# Substitutions in a nanobody against a death-on-curing family toxin

The target was a type II toxin-antitoxin system death-on-curing family toxin from Fusobacteriales.

Target sequence: MNKLNYENIVEIHSKVIENYGGLDGVRDDNALRSSAEQIYQSFGEEELYPSIEEKIARLGYSIITNHPCLDGNKRTGFTTMLVMLDINNIEVDIVKVQQSAEFIENVAAGKISYEEVIKWIKDIII

Starting nanobody (VHH), numbered sequentially along the chain: EVQLVESGGGVVQPGGSLRLSCAASGFTLGSYDMYWYRQAAGIERELIAAIYRRGRTTYVDSVKGRFTISRDNSENTMYLQMNSLRAEDTGLYYCARGYPRLDEDLLLVLVDSWGQGTLVTVSS

Co-folded model of the target and the binder:
Amino acid sequence: MNKLNYENIVEIHSKVIENYGGLDGVRDDNALRSSAEQIYQSFGEEELYPSIEEKIARLGYSIITNHPCLDGNKRTGFTTMLVMLDINNIEVDIVKVQQSAEFIENVAAGKISYEEVIKWIKDIII
Amino acid sequence: EVQLVESGGGVVQPGGSLRLSCAASGFTLGSYDMYWYRQAAGIERELIAAIYRRGRTTYVDSVKGRFTISRDNSENTMYLQMNSLRAEDTGLYYCARGYPRLDEDLLLVLVDSWGQGTLVTVSS
């Protein structure tokens, strides 16, 4: 699969800030770097996040809920998930994607679990 | 040259029906995702319906059950059947050719070609 690294996510964040405002910068560089790398890790023969949906959900959920950036964590997490789908040539239901603002707000508010983010990713894929 | 030409707009009473058409030229309509957007006065265009190249359809909640998007690939034409029309459905209706992509600023961009629009007025 095509992968995003830490530097790609920082670039996504900078673009989000450039377009929507706020403070550019990463508050916790090591945590974000570790999160970006860990979604591809295996222990023995078993991947921690075997499916692309699980990988995408873990990274997006972590950015949205752990606030590694100074500002724009919701938009950065959301955009990162879409970029991961796009670089892997996965088509999405654009009506559902455009209606996702409330869902993302609820993830940030702690009302939506990681498993529900996986389900949402599977639901937007066509 | 890609062209999209909408027709079928008009004035209709609340509860009435209209059928919009979008005639495509310069490309094969069935090879692309196709959309209907609408624009009320003073508001940005909003996506209301999509038909994907594999035939699946989706709708925003405000039109679900009232509007039906369809296409006829032999006529290279897309349609929007609008039933149970309401005053809030008044606006310019655009057909659009879909090309979902992320731009160089990593923003989601959905449309590569627009029609000029057809006006729907729902008034008593």
């Amino acid at each position: 699969m095509n992968k995003l690294n830490y530097e790609n996510i920082v670039e996504i964040h900078s673009k989000v800030i450039e377009n929507y405002g706020g403070l550019d910068g990463v508050r916790d560089d090591n945590a974000l770097r570790s999160s970006a790398e860990q979604i591809y890790q295996s222990f023995g023969e078993e991947e921690l996040y075997p499916s692309i949906e699980e990988k995408i959900a873990r990274l997006g959920y972590s950015i949205i809920t752990n606030h590694p950036c100074l500002d724009g964590n919701k938009r950065t997490g959301f955009t990162t998930m879409l970029v991961m789908l796009d670089i892997n040539n996965i088509e999405v239901d654009i009506v559902k994607v455009q209606q996702s603002a409330e869902f993302i707000e609820n993830v940030a508010a702690g009302k939506i679990s990681y498993e529900e983010v996986i389900k949402w990713i599977k639901d937007i894929i066509i | 040259e890609v062209q999209l030409v909408e027709s079928g707009g008009g004035v209709v009473q609340p509860g009435g029906s209209l059928r919009l058409s979008c005639a495509a030229s310069g490309f094969t309509l069935g090879s692309y995702d196709m959309y209907w957007y609408r624009q009320a006065a003073g508001i940005e265009r909003e996506l209301i319906a999509a038909i994907y190249r594999r035939g699946r359809t989706t709708y925003v909640d405000s039109v679900k059950g009232r509007f039906t998007i369809s296409r006829d690939n032999s006529e290279n034409t897309m349609y929007l059947q609008m039933n149970s029309l309401r005053a809030e459905d008044t606006g310019l209706y655009y057909c659009a050719r879909g090309y979902p992509r992320l731009d160089e600023d990593l923003l989601l961009v959905l449309v590569d070609s627009w029609g000029q629009g057809t006006l729907v007025t729902v008034s008593s």

All structures and effects on binding described here were computed rather than measured.

## 1. Asp103Leu

The first substitution replaced Asp103 in the binder's CDR3 with leucine. The starting design had no reliable placement on the target, so the aspartate's contacts were unknown. The variant was predicted to bind more tightly than the start and became the template for further substitutions.

Leu103 rested against target Val83. That hydrophobic contact may have helped, but the benefit could also have come from removing a negative charge near a helix carrying target Asp86.

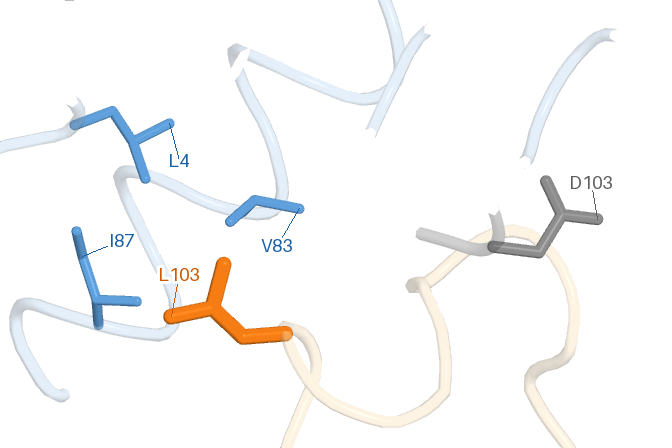
Asp103Leu with the old binder laid onto the new pose, showing the old side chain in gray, the new one in orange, and target Leu4, Val83 and Ile87 in blue. In every panel, a dashed line is a polar contact in that particular model; the text follows the consensus of the predictions, so the two can differ.

## 2. Asp33Thr

Binder Asp33, in CDR1, sat close to another negative charge, target Glu91. With threonine in its place, predicted binding strength held about steady, and the template was kept.

Thr33 only grazed Glu91. Binder Arg53 gained a salt bridge to that glutamate, and binder Leu102 settled against target Leu82 and Val92. Since none of this brought a net gain, the repulsion between the two acids probably cost little.

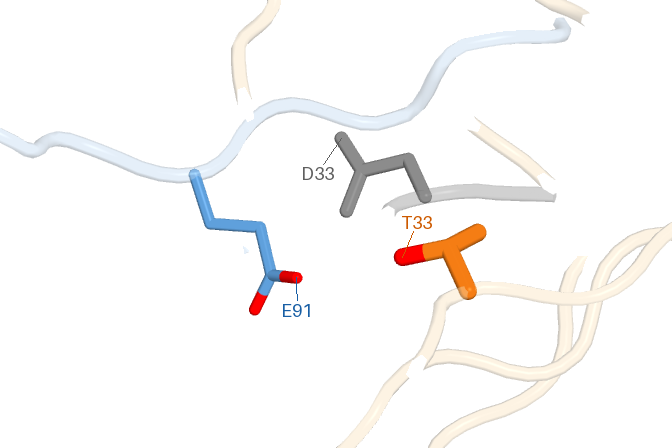
Asp33Thr beside target Glu91.

## 3. Arg56Ala

Arg56 in the binder's CDR2, which lay against the target's C-terminal Ile126, was trimmed to alanine. In the modelled complex, this design bound about as favorably as the template and was not carried forward.

Ala56 hardly reached Ile126, while binder Arg54 picked up a salt bridge with target Glu91. Either the long side chain at position 56 contributed little, or the new charge pair made up for its loss.

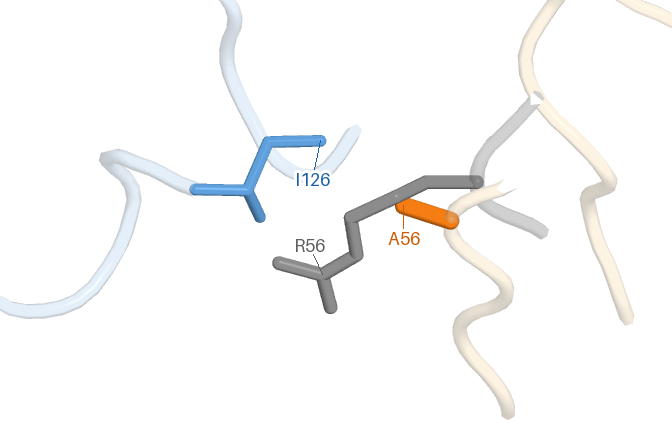
Arg56Ala next to target Ile126.

## 4. Tyr52Trp

Binder Tyr52, in CDR2, hydrogen-bonded to the backbone of target Ile94 and packed against target Ile126. With tryptophan there, the predicted interface was far worse than the template's, so tyrosine stayed.

The variant could not be placed on the target with confidence. Tryptophan is bulkier and has no hydroxyl, so it probably could not reproduce the backbone hydrogen bond in the same space.

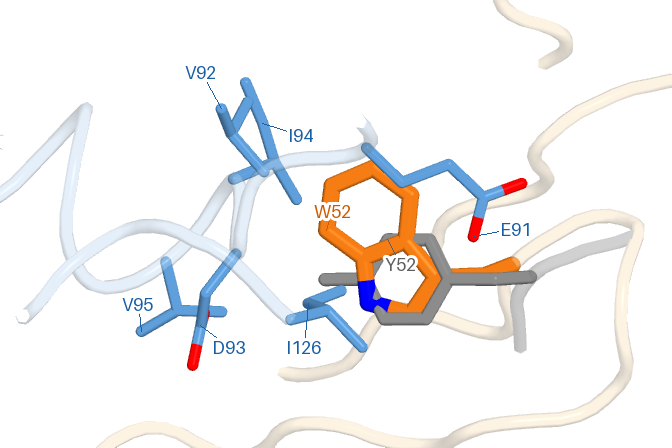
Tyr52Trp with target Glu91 through Val95 and Ile126.

## 5. Asp105Arg

This design reversed the charge of binder Asp105, a CDR3 residue with no persistent target contact. The binder bearing Asp105Arg was predicted to engage the target more tightly than the template did, and it became the new template.

Arg105 had no lasting contact either, so direct interactions did not explain the gain. The target has more acidic than basic residues, which made long-range electrostatics a plausible cause, though a change in loop shape was also possible.

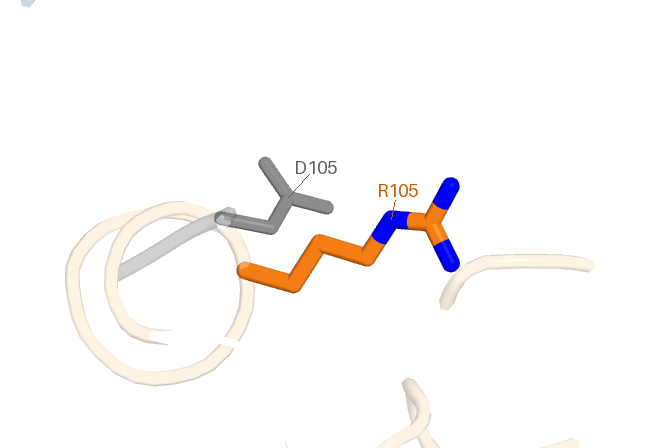
Asp105Arg, with no target residue near enough to be drawn.

## 6. Arg54Glu

Binder Arg54, in CDR2, leaned on target Glu91 and was changed to glutamate. Had this substitution been adopted, the predictions said, it would have given a far weaker binder than the template.

No dependable binding pose emerged. The likely trouble was an added carboxylate beside target Glu91, an acid that already had binder Asp33 nearby.

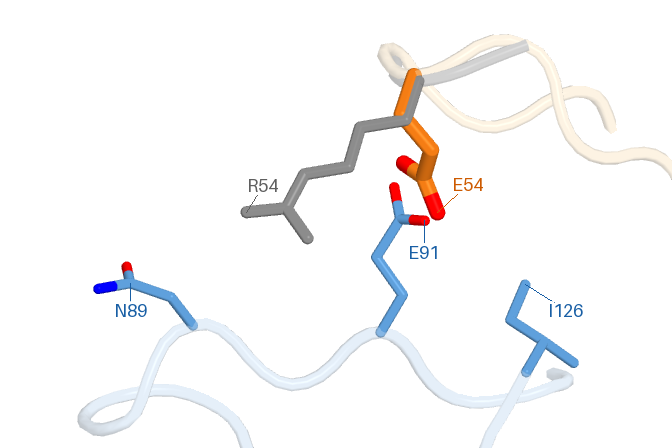
Arg54Glu, with the variant laid onto the earlier design's pose, near target Asn89, Glu91 and Ile126.

## 7. Tyr52His

Histidine replaced binder Tyr52, which hydrogen-bonded to the backbone of target Ile94 and packed against both that residue and target Ile126. The variant was predicted to bind far less tightly than the template and was dropped.

Its position on the target was uncertain. Histidine is aromatic and can form hydrogen bonds, but it is shorter and more polar. It probably fell short of the backbone and suited the two isoleucines less well.

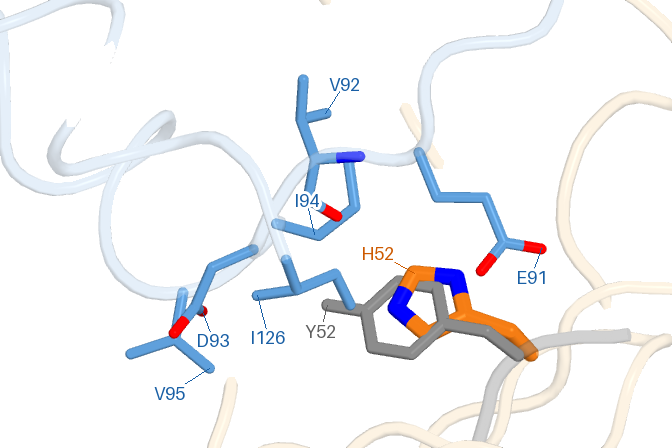
Tyr52His alongside target Glu91 through Val95 and Ile126.

## 8. Thr58Asn

Thr58 in the binder's CDR2 both hydrogen-bonded to and packed against target Asp93. For the Thr58Asn variant, computed binding strength fell sharply, and the template stood.

The model gave no trustworthy pose. Asparagine can also donate a hydrogen bond, so the result suggested that geometry mattered: threonine holds its hydroxyl close to the backbone on a compact, branched side chain.

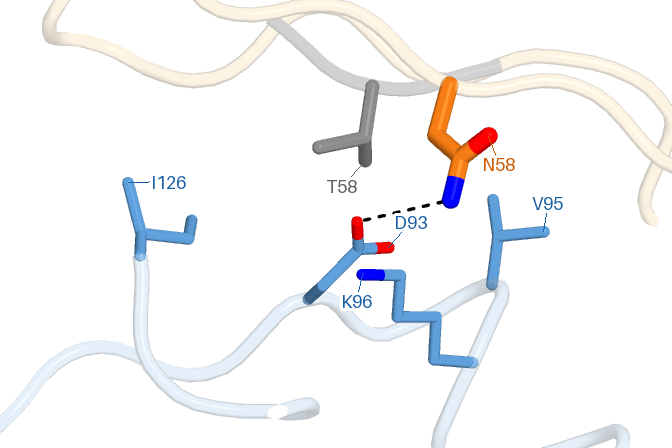
Thr58Asn with target Asp93, Val95, Lys96 and Ile126.

## 9. Leu107Tyr

Binder Leu107, a CDR3 residue resting on target Lys15, was exchanged for tyrosine. In the simulated complex, the variant bound about as favorably as the template, so leucine was retained.

Tyr107 kept the Lys15 contact and added a hydrogen bond from its backbone to target Tyr20, while binder Leu102 gained packing against target Asp86. The site seemed to have room for a ring without rewarding it.

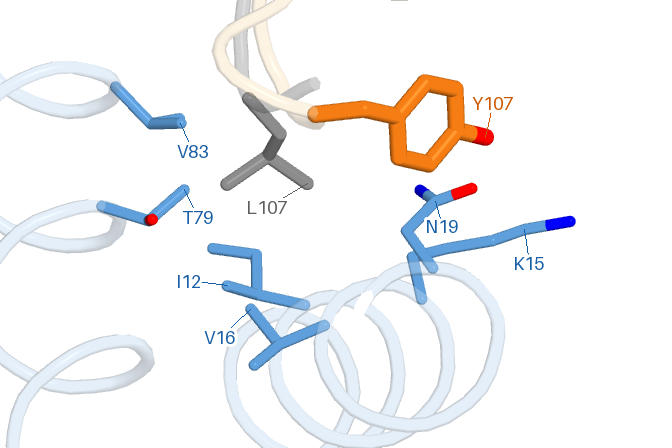
Leu107Tyr among target Ile12, Lys15, Val16, Asn19, Thr79 and Val83.

## 10. Leu103Arg

Arginine took the place of binder Leu103, which packed against target Val83. The resulting interface was predicted to be roughly equal to the template's, and the template did not change.

Arg103 merely brushed target Val83 and Asp86. Because arginine served about as well as leucine, the earlier gain at this position probably owed more to removing aspartate than to hydrophobic packing.

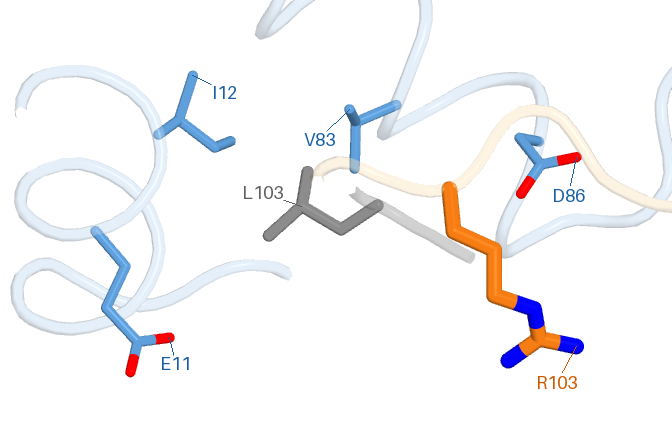
Leu103Arg near target Glu11, Ile12, Val83 and Asp86.

## 11. Arg101Thr and Val109Gly

This design carried two substitutions in the binder's CDR3, Arg101Thr and Val109Gly. Arg101 packed against target Asp86, formed a salt bridge with it, and hydrogen-bonded to its backbone and to target Asn89. Val109 had no regular partner on the target. The double variant was expected to engage the target about as tightly as the template and was not adopted.

Neither new residue held a target contact. Binder Leu102 gained packing against target Leu82 and Asp86, and binder Leu103 against target Lys15, while binder Leu47 lost touch with target Ile94. The new packing may have offset the lost polar bonds, but the two substitutions' effects could not be separated.

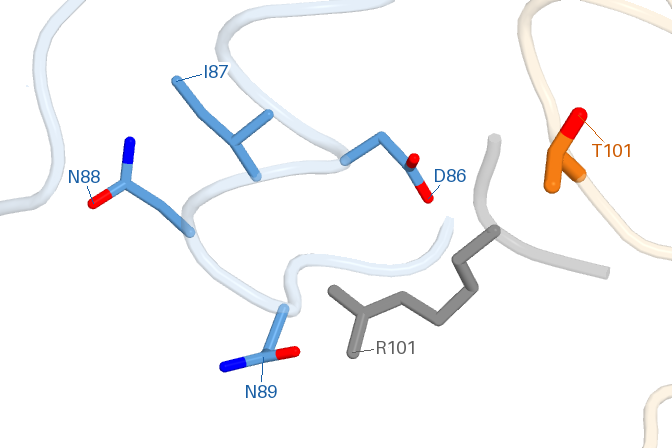
Arg101Thr with target Asp86, Ile87, Asn88 and Asn89.

## 12. Thr58Lys

Lysine was substituted for binder Thr58, which sat against target Asp93 and hydrogen-bonded to it. Set against this variant, the template was predicted to remain the better binder by a wide margin, and it was kept.

No convincing pose was found. A lysine near an aspartate offers complementary charge, but this one was probably too long for the close spacing that threonine fitted.

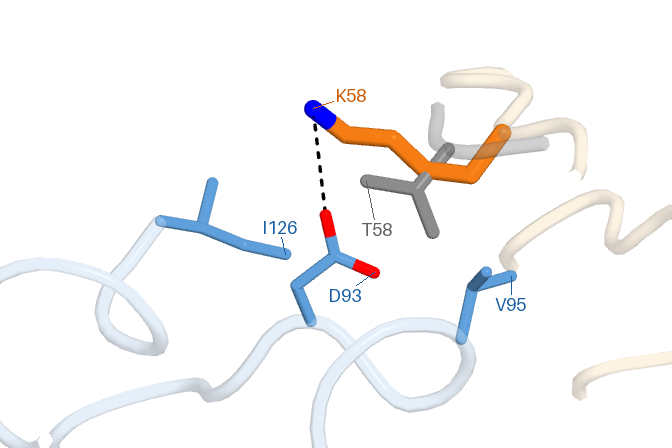
Thr58Lys beside target Asp93, Val95 and Ile126.

## 13. Gly98Pro and Arg101Thr

Here Arg101Thr was paired with Gly98Pro, also in the binder's CDR3. Gly98 made no sustained target contact, whereas Arg101 had its salt bridge, packing and hydrogen bonds around target Asp86 and Asn89. The variant was predicted to bind more tightly than the template, and both substitutions were carried forward.

Pro98 still had no steady partner, and Thr101 only skimmed Asp86. Elsewhere, binder Arg54 packed against target Asn89 and hydrogen-bonded to its backbone, and binder Thr58 reached target Ile126. Proline may have stiffened the base of CDR3, and the smaller threonine may have freed space near Asn89. Neither substitution was tested alone, so the credit belonged to the pair.

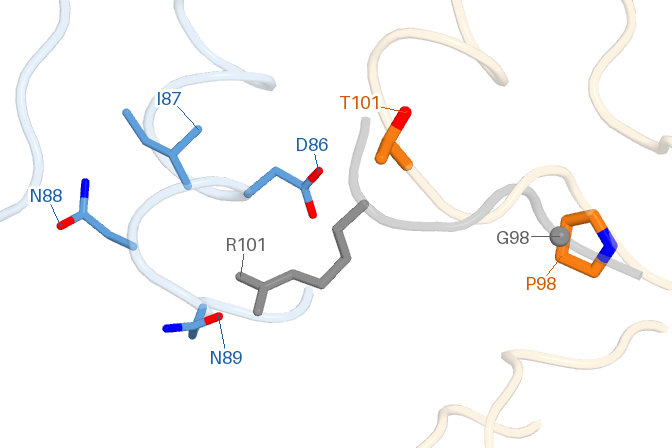
Gly98Pro and Arg101Thr with target Asp86, Ile87, Asn88 and Asn89.

## 14. Leu108Ser

Binder Leu108, in CDR3, made only glancing contact with target Asn19. With serine there, predicted binding strength grew, and this design became the template.

Ser108 lightly touched target Tyr20, and binder Arg54 lost its packing against target Asn89. These contacts did not account for the improvement. Possibly a small polar residue suited a position where leucine buried little surface against the target.

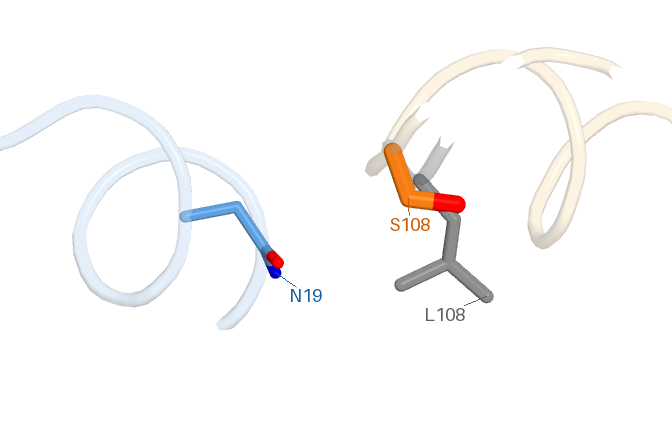
Leu108Ser next to target Asn19.

## 15. Thr58Gln and Leu106Gly

This design combined Thr58Gln in CDR2 with Leu106Gly in CDR3. Binder Thr58 had its hydrogen bond and packing with target Asp93. Binder Leu106 lay against target Thr79 and Leu82, with a backbone hydrogen bond to target Tyr20. In the modelled complex, the variant bound far less favorably than the template and was set aside.

The nanobody adopted a different pose. Gln58 still touched Asp93 but lacked the hydrogen bond, and Gly106 had no stable contact. Either loss could have been responsible, as could extra loop flexibility from the glycine.

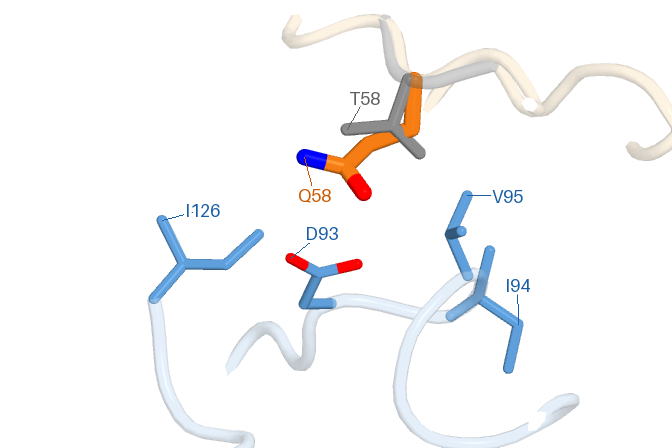
Thr58Gln, with the old binder laid onto the new pose, near target Asp93, Ile94, Val95 and Ile126.

## 16. Tyr52Ile

Isoleucine replaced binder Tyr52, which packed against target Ile94 and Ile126 and hydrogen-bonded to the Ile94 backbone. The binder bearing Tyr52Ile was predicted to hold the target far less tightly than the template, which stayed in place.

Ile52 made only marginal contact with target Glu91 and Ile126. Binder Arg54 traded its hydrogen bond to the target Asn89 backbone for a salt bridge with Glu91, and binder Asp33 no longer sat near that acid. Binder Thr58 gained contact with target Val95, while binder Leu102 lost its backbone hydrogen bond to target Asp86. Together with the tryptophan and histidine results, this suggested that the site needed tyrosine's particular combination of ring, reach and hydroxyl.

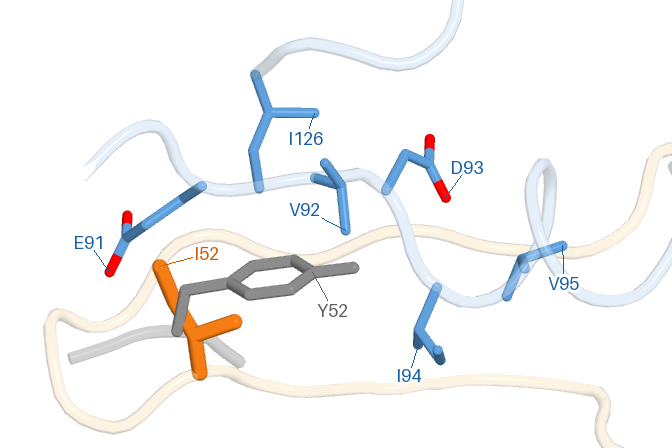
Tyr52Ile with target Glu91 through Val95 and Ile126.

## The best design and what the target wanted

Design 14 was the best overall, carrying Gly98Pro, Arg101Thr, Asp103Leu, Asp105Arg and Leu108Ser. It was predicted to bind far better than the start, with a confidently modelled interface.

Final sequence: EVQLVESGGGVVQPGGSLRLSCAASGFTLGSYDMYWYRQAAGIERELIAAIYRRGRTTYVDSVKGRFTISRDNSENTMYLQMNSLRAEDTGLYYCARPYPTLLERLLSVLVDSWGQGTLVTVSS

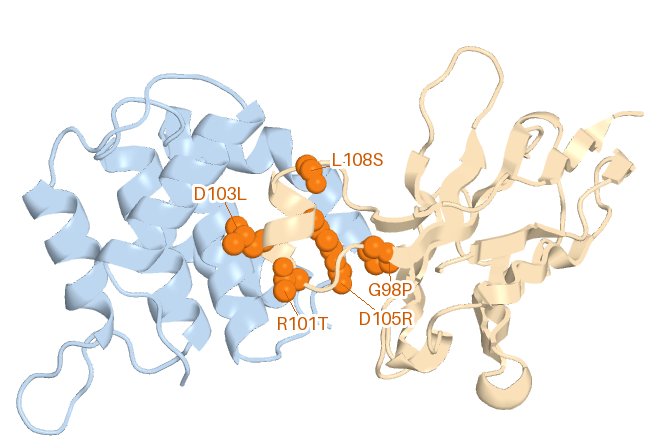
The whole final complex, with the target in pale blue, the binder in pale orange, and side chains that differ from the start as orange spheres.

The predictions favored a precise fit between CDR2 and the target around Glu91, Asp93 and Ile94. That meant tyrosine at binder position 52 to reach the Ile94 backbone, and threonine at 58 to hydrogen-bond to Asp93. At 54, beside Glu91 and the target Asn89 backbone, arginine was strongly preferred to glutamate.

Much of the remaining modelled interface was hydrophobic. Binder Tyr35, Leu47, Val60 and Leu110 gathered around target Ile94 and Val95. In CDR3, Leu102 covered target Leu82, Asp86 and Val92, Leu106 met target Thr79 and Leu82, and Leu107 met target Lys15 and Val16. Of these, only position 107 was varied alone, and it accepted tyrosine too.

The predictions also favored leucine or arginine over aspartate at binder position 103, arginine at 105, serine at 108, and Pro98 together with Thr101. Positions 33 and 56 tolerated the substitutions tried. They argued against acids at 54, 103 and 105, against replacing Tyr52, and against longer side chains at 58, even one with a complementary charge.